The target is the flagellar protein FliT from Escherichia.

Target sequence: MTNLISHYDNLFDMNQSMLTMVREEKWDAFLALLDIFLAKAEDLMTGTSGVTLSEIERERIRSLVRELMNGTEELIRKVNIRLETLKQNMSSLHQGSKVSQMYTAFDAARR

Starting nanobody, numbered sequentially along the chain: DVQLVESGGGLVQPGGSLRLSCAASESNFEYHAMAWYRQGPGEQRELVAVIYFSGRINYADSVKGRFTISRDNAKNMVYLLMSNLRPEDTAVYYCNRDGGDPWGQGTQVTVSS

Predicted structure:
């Protein structure tokens, strides 16, 4: 019961940490945290089947997912700005691919 | 496999202090949220404290101001310093990673005069 909410709250903390990292242009730290975040998000999506939740718990999780999606959209926007700034390497595939994986994971969870 | 080993429990008088320790056998320890839960006789397991990757901490209202959670990422250790202990704090205390499986055997804390 509390384990699921704690898992989403941990993802939210990591998401907010990534936003701080990109705002401060700490791109290597961002990429390292992104890898761990994606693995945990995948574990959460595969492990939540059959969990019974109260209405209050359900609404709390919906709120956390909403905040995660908002943070992810800002991350995507800032990564795209970074790619434009570099100009020389429009195929900075590692950065773009990892952010896209994160968005896809949350989009699947929202559904 | 991740292993969590709790220690430091014991019998203590009301008003006393204990320090619980948790050793985790894992790489990437620093990225996980680490928490202490407790379960009293006939009760549900409840969250006591959590410390996140960012260093952000949350405490249950019942322990705020008396308990302190901390972590040492270099040693893969989590600690719970318990002060001003009350009989109501009597429980088995569990260390936990990310709010999920696995769970250890826990360490018993008994507060009694």
């Amino acid at each position: 019961m509390t384990n699921l909410i704690s898992h989403y709250d941990n993802l939210f903390d990591m998401n907010q940490s990534m936003l701080t990292m990109v705002r401060e242009e700490k791109w290597d730290a961002f990429l390292a945290l992104l890898d761990i975040f994606l693995a945990k998000a995948e574990d959460l999506m595969t492990g939540t089947s059959g969990v019974t939740l109260s209405e209050i718990e359900r609404e709390r999780i919906r709120s956390l997912v909403r905040e995660l999606m908002n943070g992810t959209e800002e991350l995507i926007r800032k990564v795209n700005i970074r790619l434009e700034t570099l100009k020389q390497n429009m195929s900075s595939l590692h950065q773009g691919s990892k952010v896209s994986q994160m968005y896809t994971a949350f989009d699947a969870a929202r559904r | 496999d991740v292993q969590l080993v709790e220690s430091g429990g014991g019998l203590v008088q009301p008003g006393g202090s204990l320090r619980l320790s948790c050793a985790a056998s894992e790489s990437n320890f620093e990225y996980h949220a680490m928490a202490w839960y407790r379960q009293g006789p006939g009760e549900q397991r409840e969250l006591v404290a959590v410390i996140y990757f960012s260093g952000r901490i949350n405490y249950a209202d019942s322990v705020k101001g008396r308990f302190t959670i901390s972590r040492d990422n270099a040693k893969n250790m989590v600690y719970l310093l318990m002060s001003n202990l009350r009989p109501e704090d009597t429980a088995v205390y569990y260390c936990n990673r990310d709010g999920g499986d696995p769970w250890g055997q826990g360490t018993q804390v008994t507060v009694s005069s």

All the structures and effects described here are predictions from a model, and none has been checked by experiment.

The first step mutates the binder's tyrosine 52 to aspartate, and predicted affinity falls sharply. Tyr52, in CDR2, lies against FliT's Asp9, Asn10 and Asp13 and hydrogen-bonds to Asp9. The variant has no reliable pose, but losing the ring and bringing a short acidic side chain up to these aspartates could both hurt.

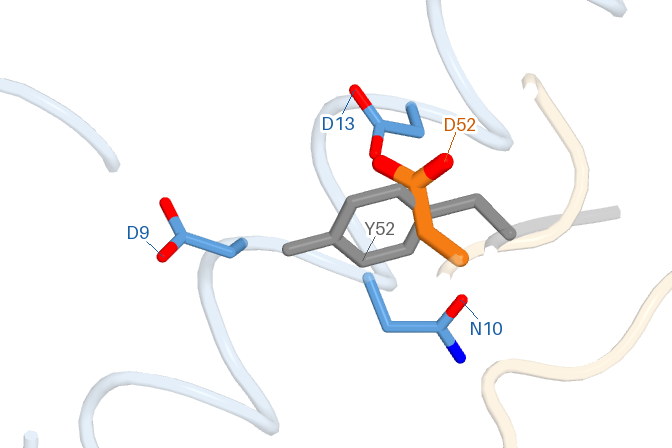
Tyrosine 52 to aspartate beside FliT's Asp9, Asn10 and Asp13, with the old side chain gray, the new one orange and target residues blue. These views use one predicted model apiece and draw its polar contacts as dashes; the text follows the consensus of the predictions, so the two can differ.

Next, tyrosine 31 goes to phenylalanine and phenylalanine 53 to isoleucine, and the modelled interaction gets stronger. In CDR1, Tyr31 touched the target's Leu33 and Ile36; Phe31 also reaches Met21, Ala29 and Ala32, a nonpolar patch that plausibly prefers a ring without a hydroxyl. In CDR2, Phe53 rested on FliT's Ser17, Met21 and Leu33. Ile53 trades Met21 for Met14 and adds a backbone hydrogen bond to Asp13. The credit cannot be divided, and both mutations enter the template.

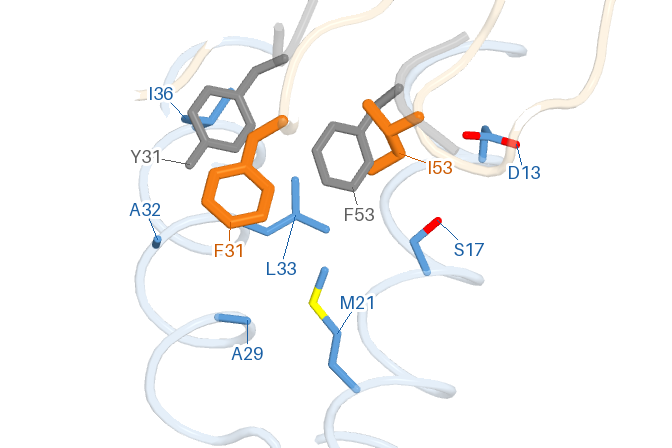
Tyrosine 31 to phenylalanine and phenylalanine 53 to isoleucine, with FliT's Asp13, Ser17, Met21, Leu33 and Ile36.

On this template, tyrosine 52 to lysine is strongly disfavored by the calculation. A positive charge might seem to suit FliT's Asp9 and Asp13, yet the model cannot place the binder with confidence. A flexible chain is probably a poor substitute for the ring that packs there.

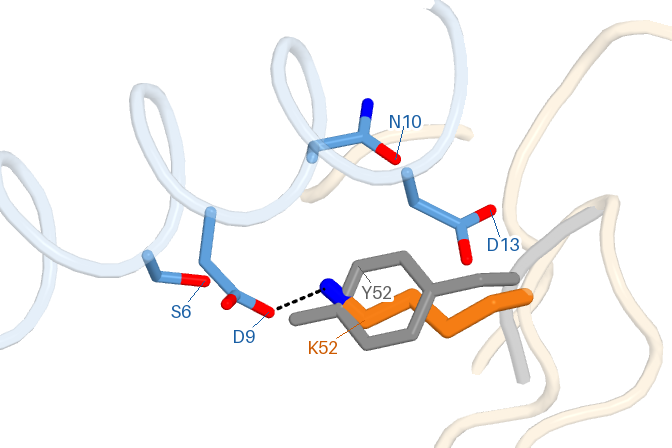
Tyrosine 52 to lysine near FliT's Asp9, Asn10 and Asp13.

Changing alanine 33 and arginine 56 both to tyrosine is predicted to weaken binding greatly. The binder's Ala33 only grazed FliT's Asn10, whereas Tyr33 packs against it and hydrogen-bonds to His7. But Arg56's salt bridge to the target's Asp13 gives way to a glancing contact, while Phe31 loses FliT's Met21 and His32 loses Ile36. The missing bridge and a shift forced by the bulkier residue 33 are both possible causes.

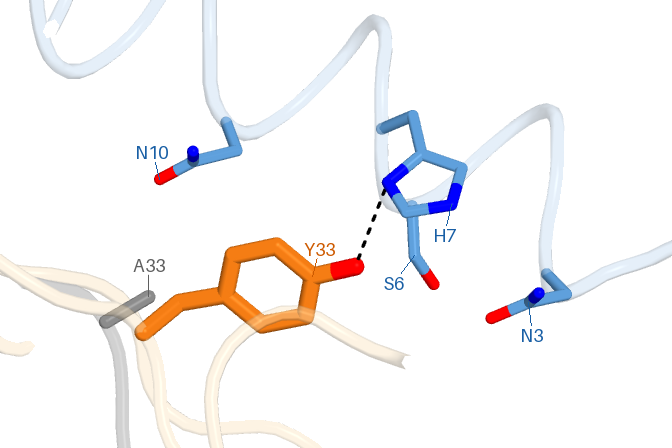
Alanine 33 to tyrosine with FliT's Asn3, Ser6, His7 and Asn10.

With tyrosine 52 to histidine, predicted affinity falls. The smaller ring keeps the target's Asp9 and Asp13 but lets go of Asn10. Elsewhere, the binder's Gly99 gains a backbone hydrogen bond to FliT's His7, and Phe31 slips off Met21. Histidine seems to fill the site only partly.

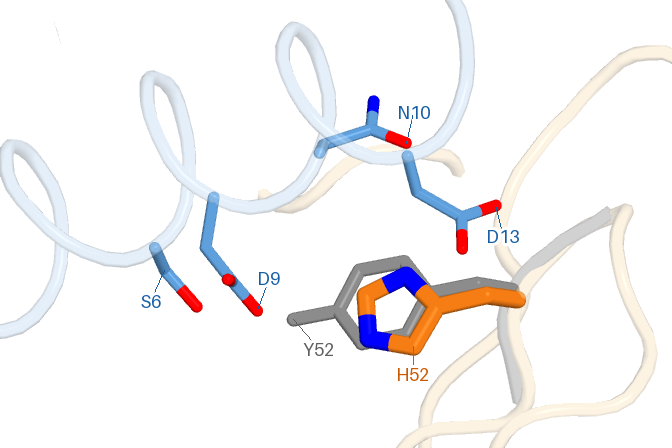
Tyrosine 52 to histidine against FliT's Asp9, Asn10 and Asp13.

The next step combines isoleucine 53 to methionine with serine 54 to threonine, and is computed to be highly unfavorable. In the template, both residues hydrogen-bond to FliT's Asp13, Ile53 through its backbone and Ser54 through backbone and side chain. Threonine keeps a hydroxyl, though its extra methyl might disturb this arrangement. No dependable pose emerges, and this step alone cannot separate the two mutations.

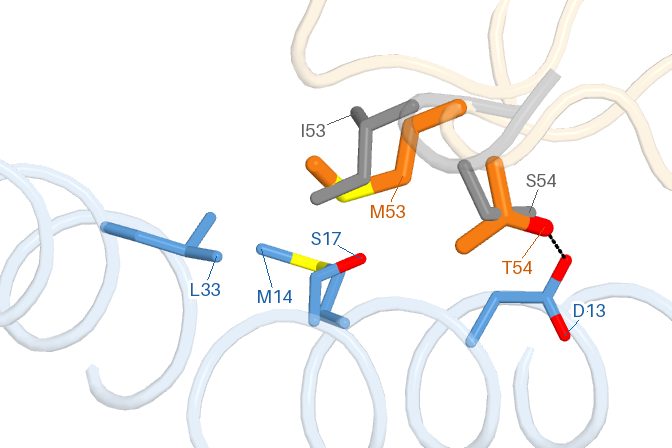
Isoleucine 53 to methionine and serine 54 to threonine, with FliT's Asp13, Met14, Ser17 and Leu33.

Serine 54 to alanine, on its own, sends predicted affinity steeply down and leaves the binder's placement uncertain. Only the hydroxyl has been removed, which suggests that its hydrogen bond to the target's Asp13 is a main anchor for CDR2.

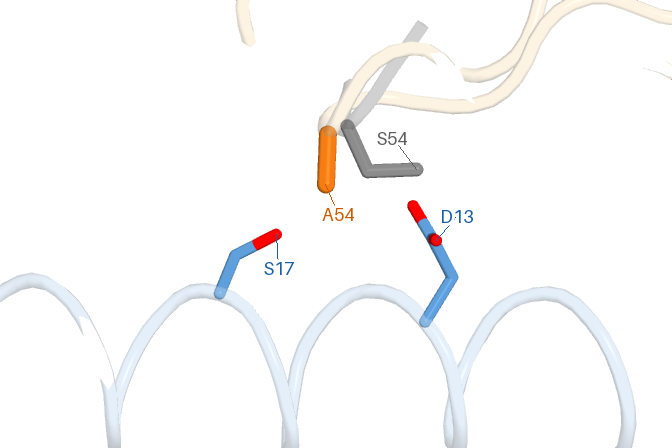
Serine 54 to alanine beside FliT's Asp13 and Ser17.

When serine 54 becomes tryptophan and arginine 56 becomes isoleucine, the modelled interaction gets much weaker. The hydroxyl and the positive charge that held FliT's Asp13 are both gone, and no convincing complex forms. Large hydrophobic groups are presumably poor company for that carboxylate.

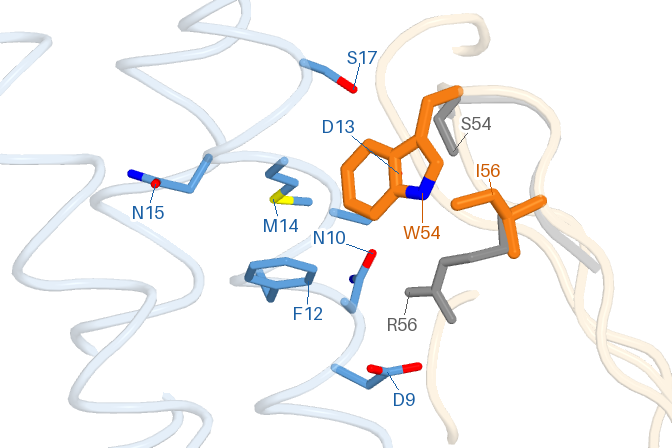
Serine 54 to tryptophan and arginine 56 to isoleucine, laid onto the template's pose near FliT's Asp9, Asp13 and Ser17.

Phenylalanine 31 to leucine, together with serine 54 to phenylalanine, is heavily disfavored by the calculation. Leucine offers less surface to the target's nonpolar patch, and Phe54 has no hydroxyl for FliT's Asp13. The pose is unresolved, and since losing that hydroxyl was already so costly, we learn little about leucine.

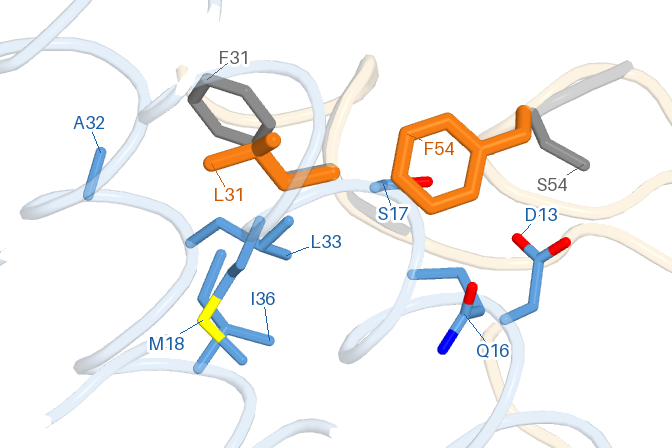
Phenylalanine 31 to leucine and serine 54 to phenylalanine, overlaid on the template's pose with FliT's Asp13, Ser17, Leu33 and Ile36.

Mutating tyrosine 52 to arginine and aspartate 98 to isoleucine is predicted to weaken binding severely. Asp98, in CDR3, hydrogen-bonds to FliT's Asn10 and forms a salt bridge with Lys40, and isoleucine's side chain can do neither. The ring at 52 goes as well. With no trustworthy pose, either loss could be responsible.

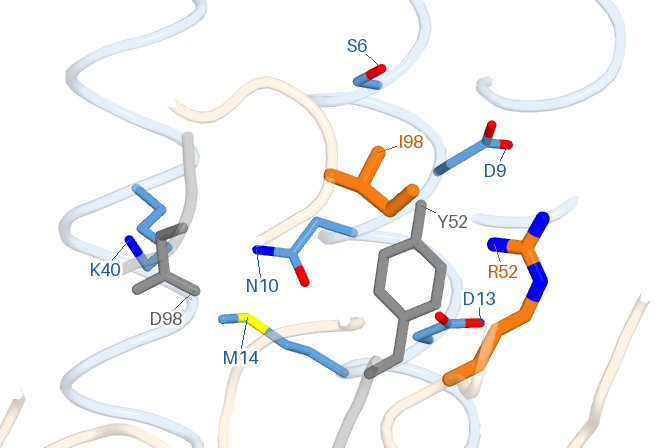
Tyrosine 52 to arginine and aspartate 98 to isoleucine, with FliT's Asp9, Asn10, Asp13 and Lys40.

Histidine 32 to tyrosine with tyrosine 52 to glutamate is computed to be unfavorable. Tyr32 sits on the target's Ile36 just as histidine did. Glu52 hydrogen-bonds to FliT's Asn10, but leaves Asp9 and brings its negative charge close to Asp13. The binder's Asp98 also loses its hydrogen bond to Asn10 and its packing against Lys40. Repulsion and this loosening may outweigh the new bond.

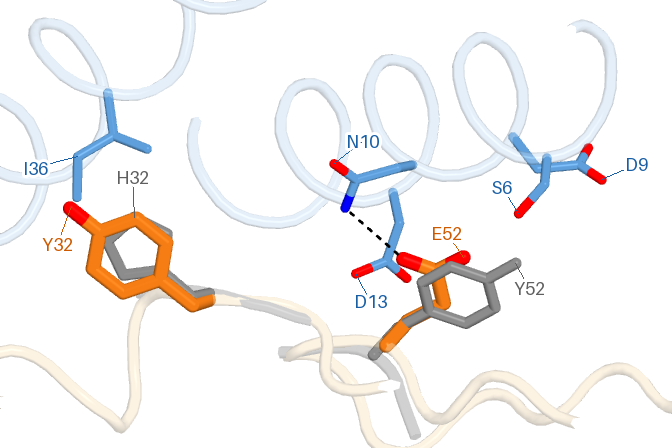
Histidine 32 to tyrosine and tyrosine 52 to glutamate, with FliT's Asn10, Asp13 and Ile36.

Predicted affinity falls a long way with phenylalanine 31 to arginine and tyrosine 52 to methionine. The model settles on no clear pose. Arginine would bring a charge to the target's nonpolar patch, while methionine replaces the flat ring over FliT's Asp9, Asn10 and Asp13 with a flexible chain; both may contribute.

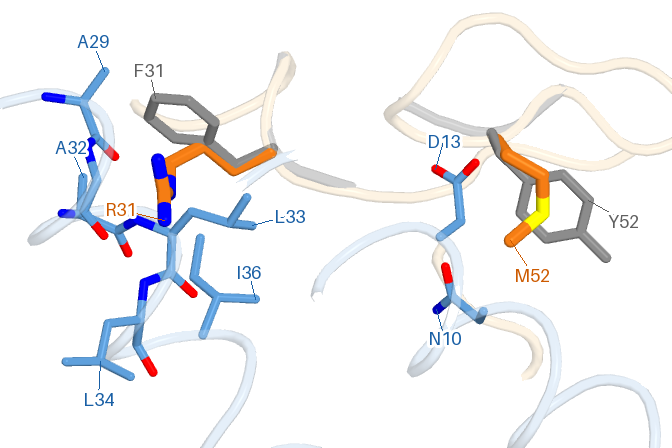
Phenylalanine 31 to arginine and tyrosine 52 to methionine, superposed on the template's pose with FliT's Asn10, Asp13, Leu33 and Ile36.

Glycine 99 to phenylalanine is predicted to strengthen binding. In the template, this CDR3 glycine only brushes FliT's Asn3 and His7. Phe99 packs against the target's Ser6, His7 and Asn10, and its backbone hydrogen-bonds to Asn3 and His7. The ring appears to cover helix surface that glycine left unused, perhaps steadying the loop as it does so. Phe99 joins the template.

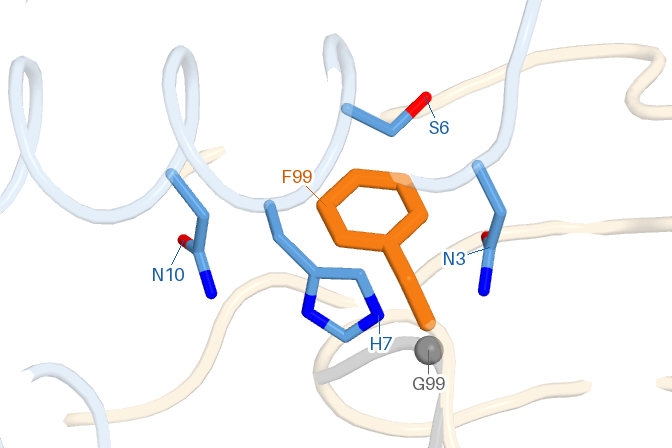
Glycine 99 to phenylalanine against FliT's Asn3, Ser6, His7 and Asn10.

From there, phenylalanine 31 goes to valine, and the modelled interaction gets weaker. The ring spanned the target's Met21, Ala29, Ala32, Leu33 and Ile36, whereas valine reaches only Ile36. Being hydrophobic is apparently not enough here; the side chain also needs the size to cover the patch.

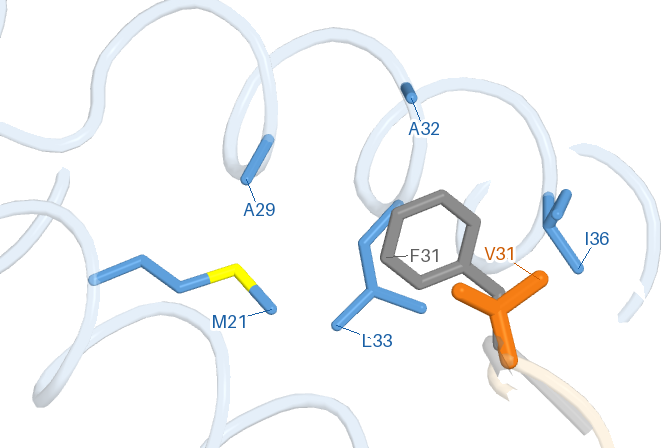
Phenylalanine 31 to valine facing FliT's Met21, Ala29, Ala32, Leu33 and Ile36.

The calculation strongly disfavors tyrosine 52 to proline combined with serine 54 to methionine. Pro52 keeps only Asp13 of the tyrosine's target contacts. Met54 gives up the hydrogen bonds to Asp13 and lies instead against FliT's Ser17, Thr20 and Met21. The binder's Gly55 picks up a backbone bond to Asp13, while Phe99 loses its packing on the target's His7. The new contacts seem a poor exchange for the ring and hydroxyl.

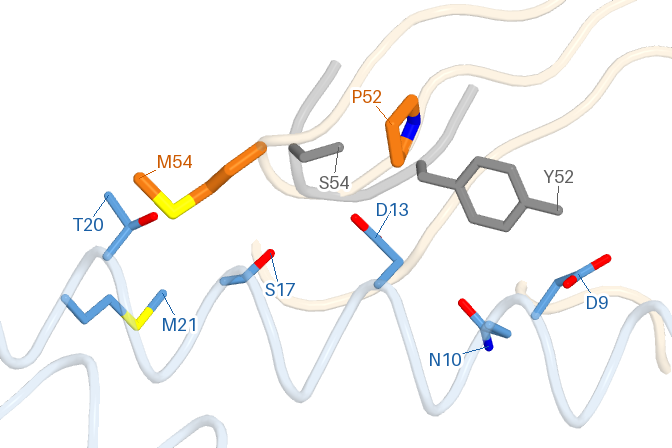
Tyrosine 52 to proline and serine 54 to methionine, with FliT's Asp13, Ser17, Thr20 and Met21.

Tyrosine 52 to leucine with arginine 56 to tyrosine brings a large fall in predicted affinity, and the docking becomes unreliable. The pair removes both the ring on FliT's Asp9 and Asn10 and the salt bridge to Asp13. An aromatic residue at 56 apparently does not make up for them.

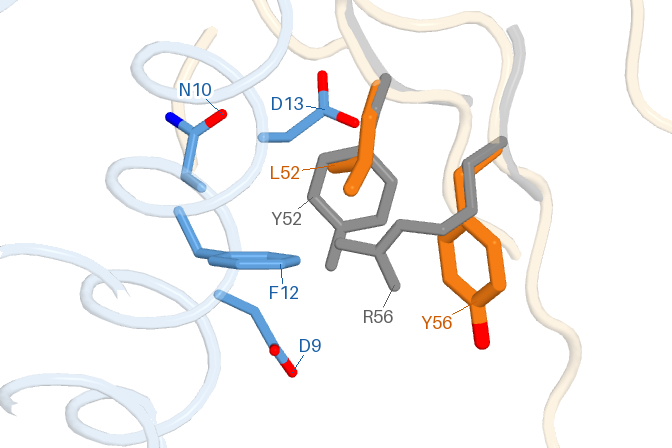
Tyrosine 52 to leucine and arginine 56 to tyrosine, placed on the template's pose near FliT's Asp9, Asn10 and Asp13.

Another step takes phenylalanine 31 to methionine and histidine 32 to lysine, and is computed to be very unfavorable. Met31 holds the target's Leu33 and Ile36 but misses Met21, Ala29 and Ala32. Lys32 loses histidine's contact with Ile36 and finds no lasting partner. CDR1 thus covers much less of the nonpolar patch, which probably explains the result.

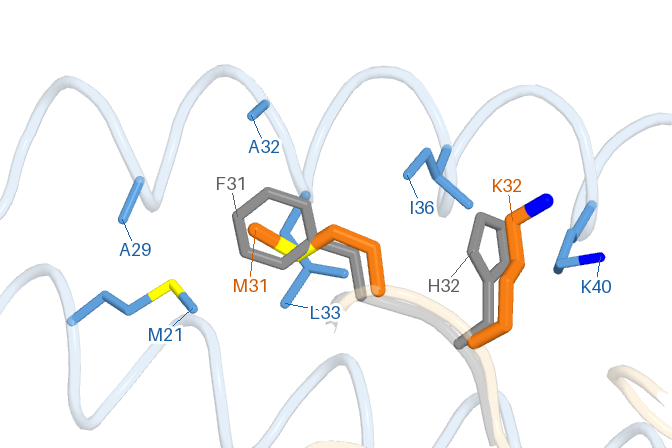
Phenylalanine 31 to methionine and histidine 32 to lysine, with FliT's Met21, Leu33, Ile36 and Lys40.

Tyrosine 52 to tryptophan is predicted to weaken binding. The indole touches FliT's Asp9, Asn10 and Asp13 just as tyrosine does, so the local contacts do not explain the loss. The binder's Phe99 does stop packing on the target's His7, hinting that the larger ring nudges the pose.

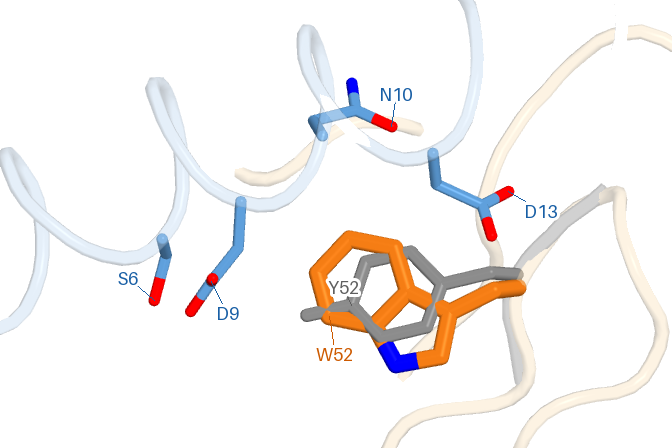
Tyrosine 52 to tryptophan over FliT's Asp9, Asn10 and Asp13.

Isoleucine 53 to methionine, this time alone, leaves predicted affinity essentially unchanged. The backbone hydrogen bond to FliT's Asp13 survives, and the side chain exchanges Met14 for Ser17 and Leu33. The template keeps Ile53. This tolerance suggests that threonine at 54 was the main problem in the earlier pairing, although that template lacked Phe99.

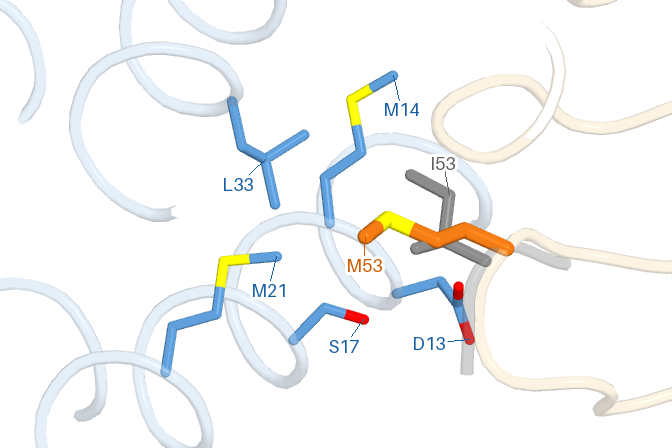
Isoleucine 53 to methionine among FliT's Asp13, Met14, Ser17 and Leu33.

The best design overall carries tyrosine 31 to phenylalanine, phenylalanine 53 to isoleucine and glycine 99 to phenylalanine. Its predicted affinity is far above that of the starting nanobody, and its interface is modelled with confidence.

Final sequence: DVQLVESGGGLVQPGGSLRLSCAASESNFEFHAMAWYRQGPGEQRELVAVIYISGRINYADSVKGRFTISRDNAKNMVYLLMSNLRPEDTAVYYCNRDFGDPWGQGTQVTVSS

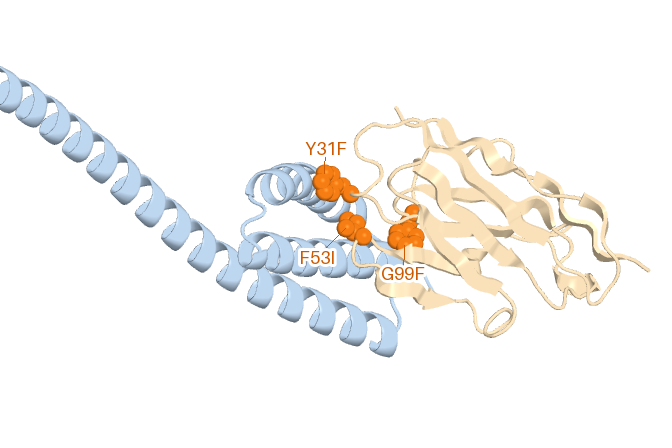
The whole final complex, with FliT pale blue, the binder pale orange and the side chains that differ from the start as orange spheres.

On this helical face of FliT, the predictions favor well-fitted aromatic rings and a polar grip on Asp13. The binder does best with phenylalanine at 31, covering the target's Met21, Ala29, Ala32, Leu33 and Ile36, and with phenylalanine at 99, along Ser6, His7 and Asn10. Position 52 wants tyrosine across FliT's Asp9, Asn10 and Asp13; no replacement tried matches it, even another ring. The target's Asp13 is held by the hydroxyl of Ser54, the backbones of 53 and 54, and the charge of Arg56, while the side chain at 53 can be isoleucine or methionine.

The binder's Arg56 and Asp98, the latter paired with FliT's Asn10 and Lys40, look worth keeping, though each was changed only alongside another mutation. The calculations argue against smaller or flexible side chains at 31, any substitute for serine at 54, and giving up the tyrosine at 52 for a charge, even one opposite to the target's.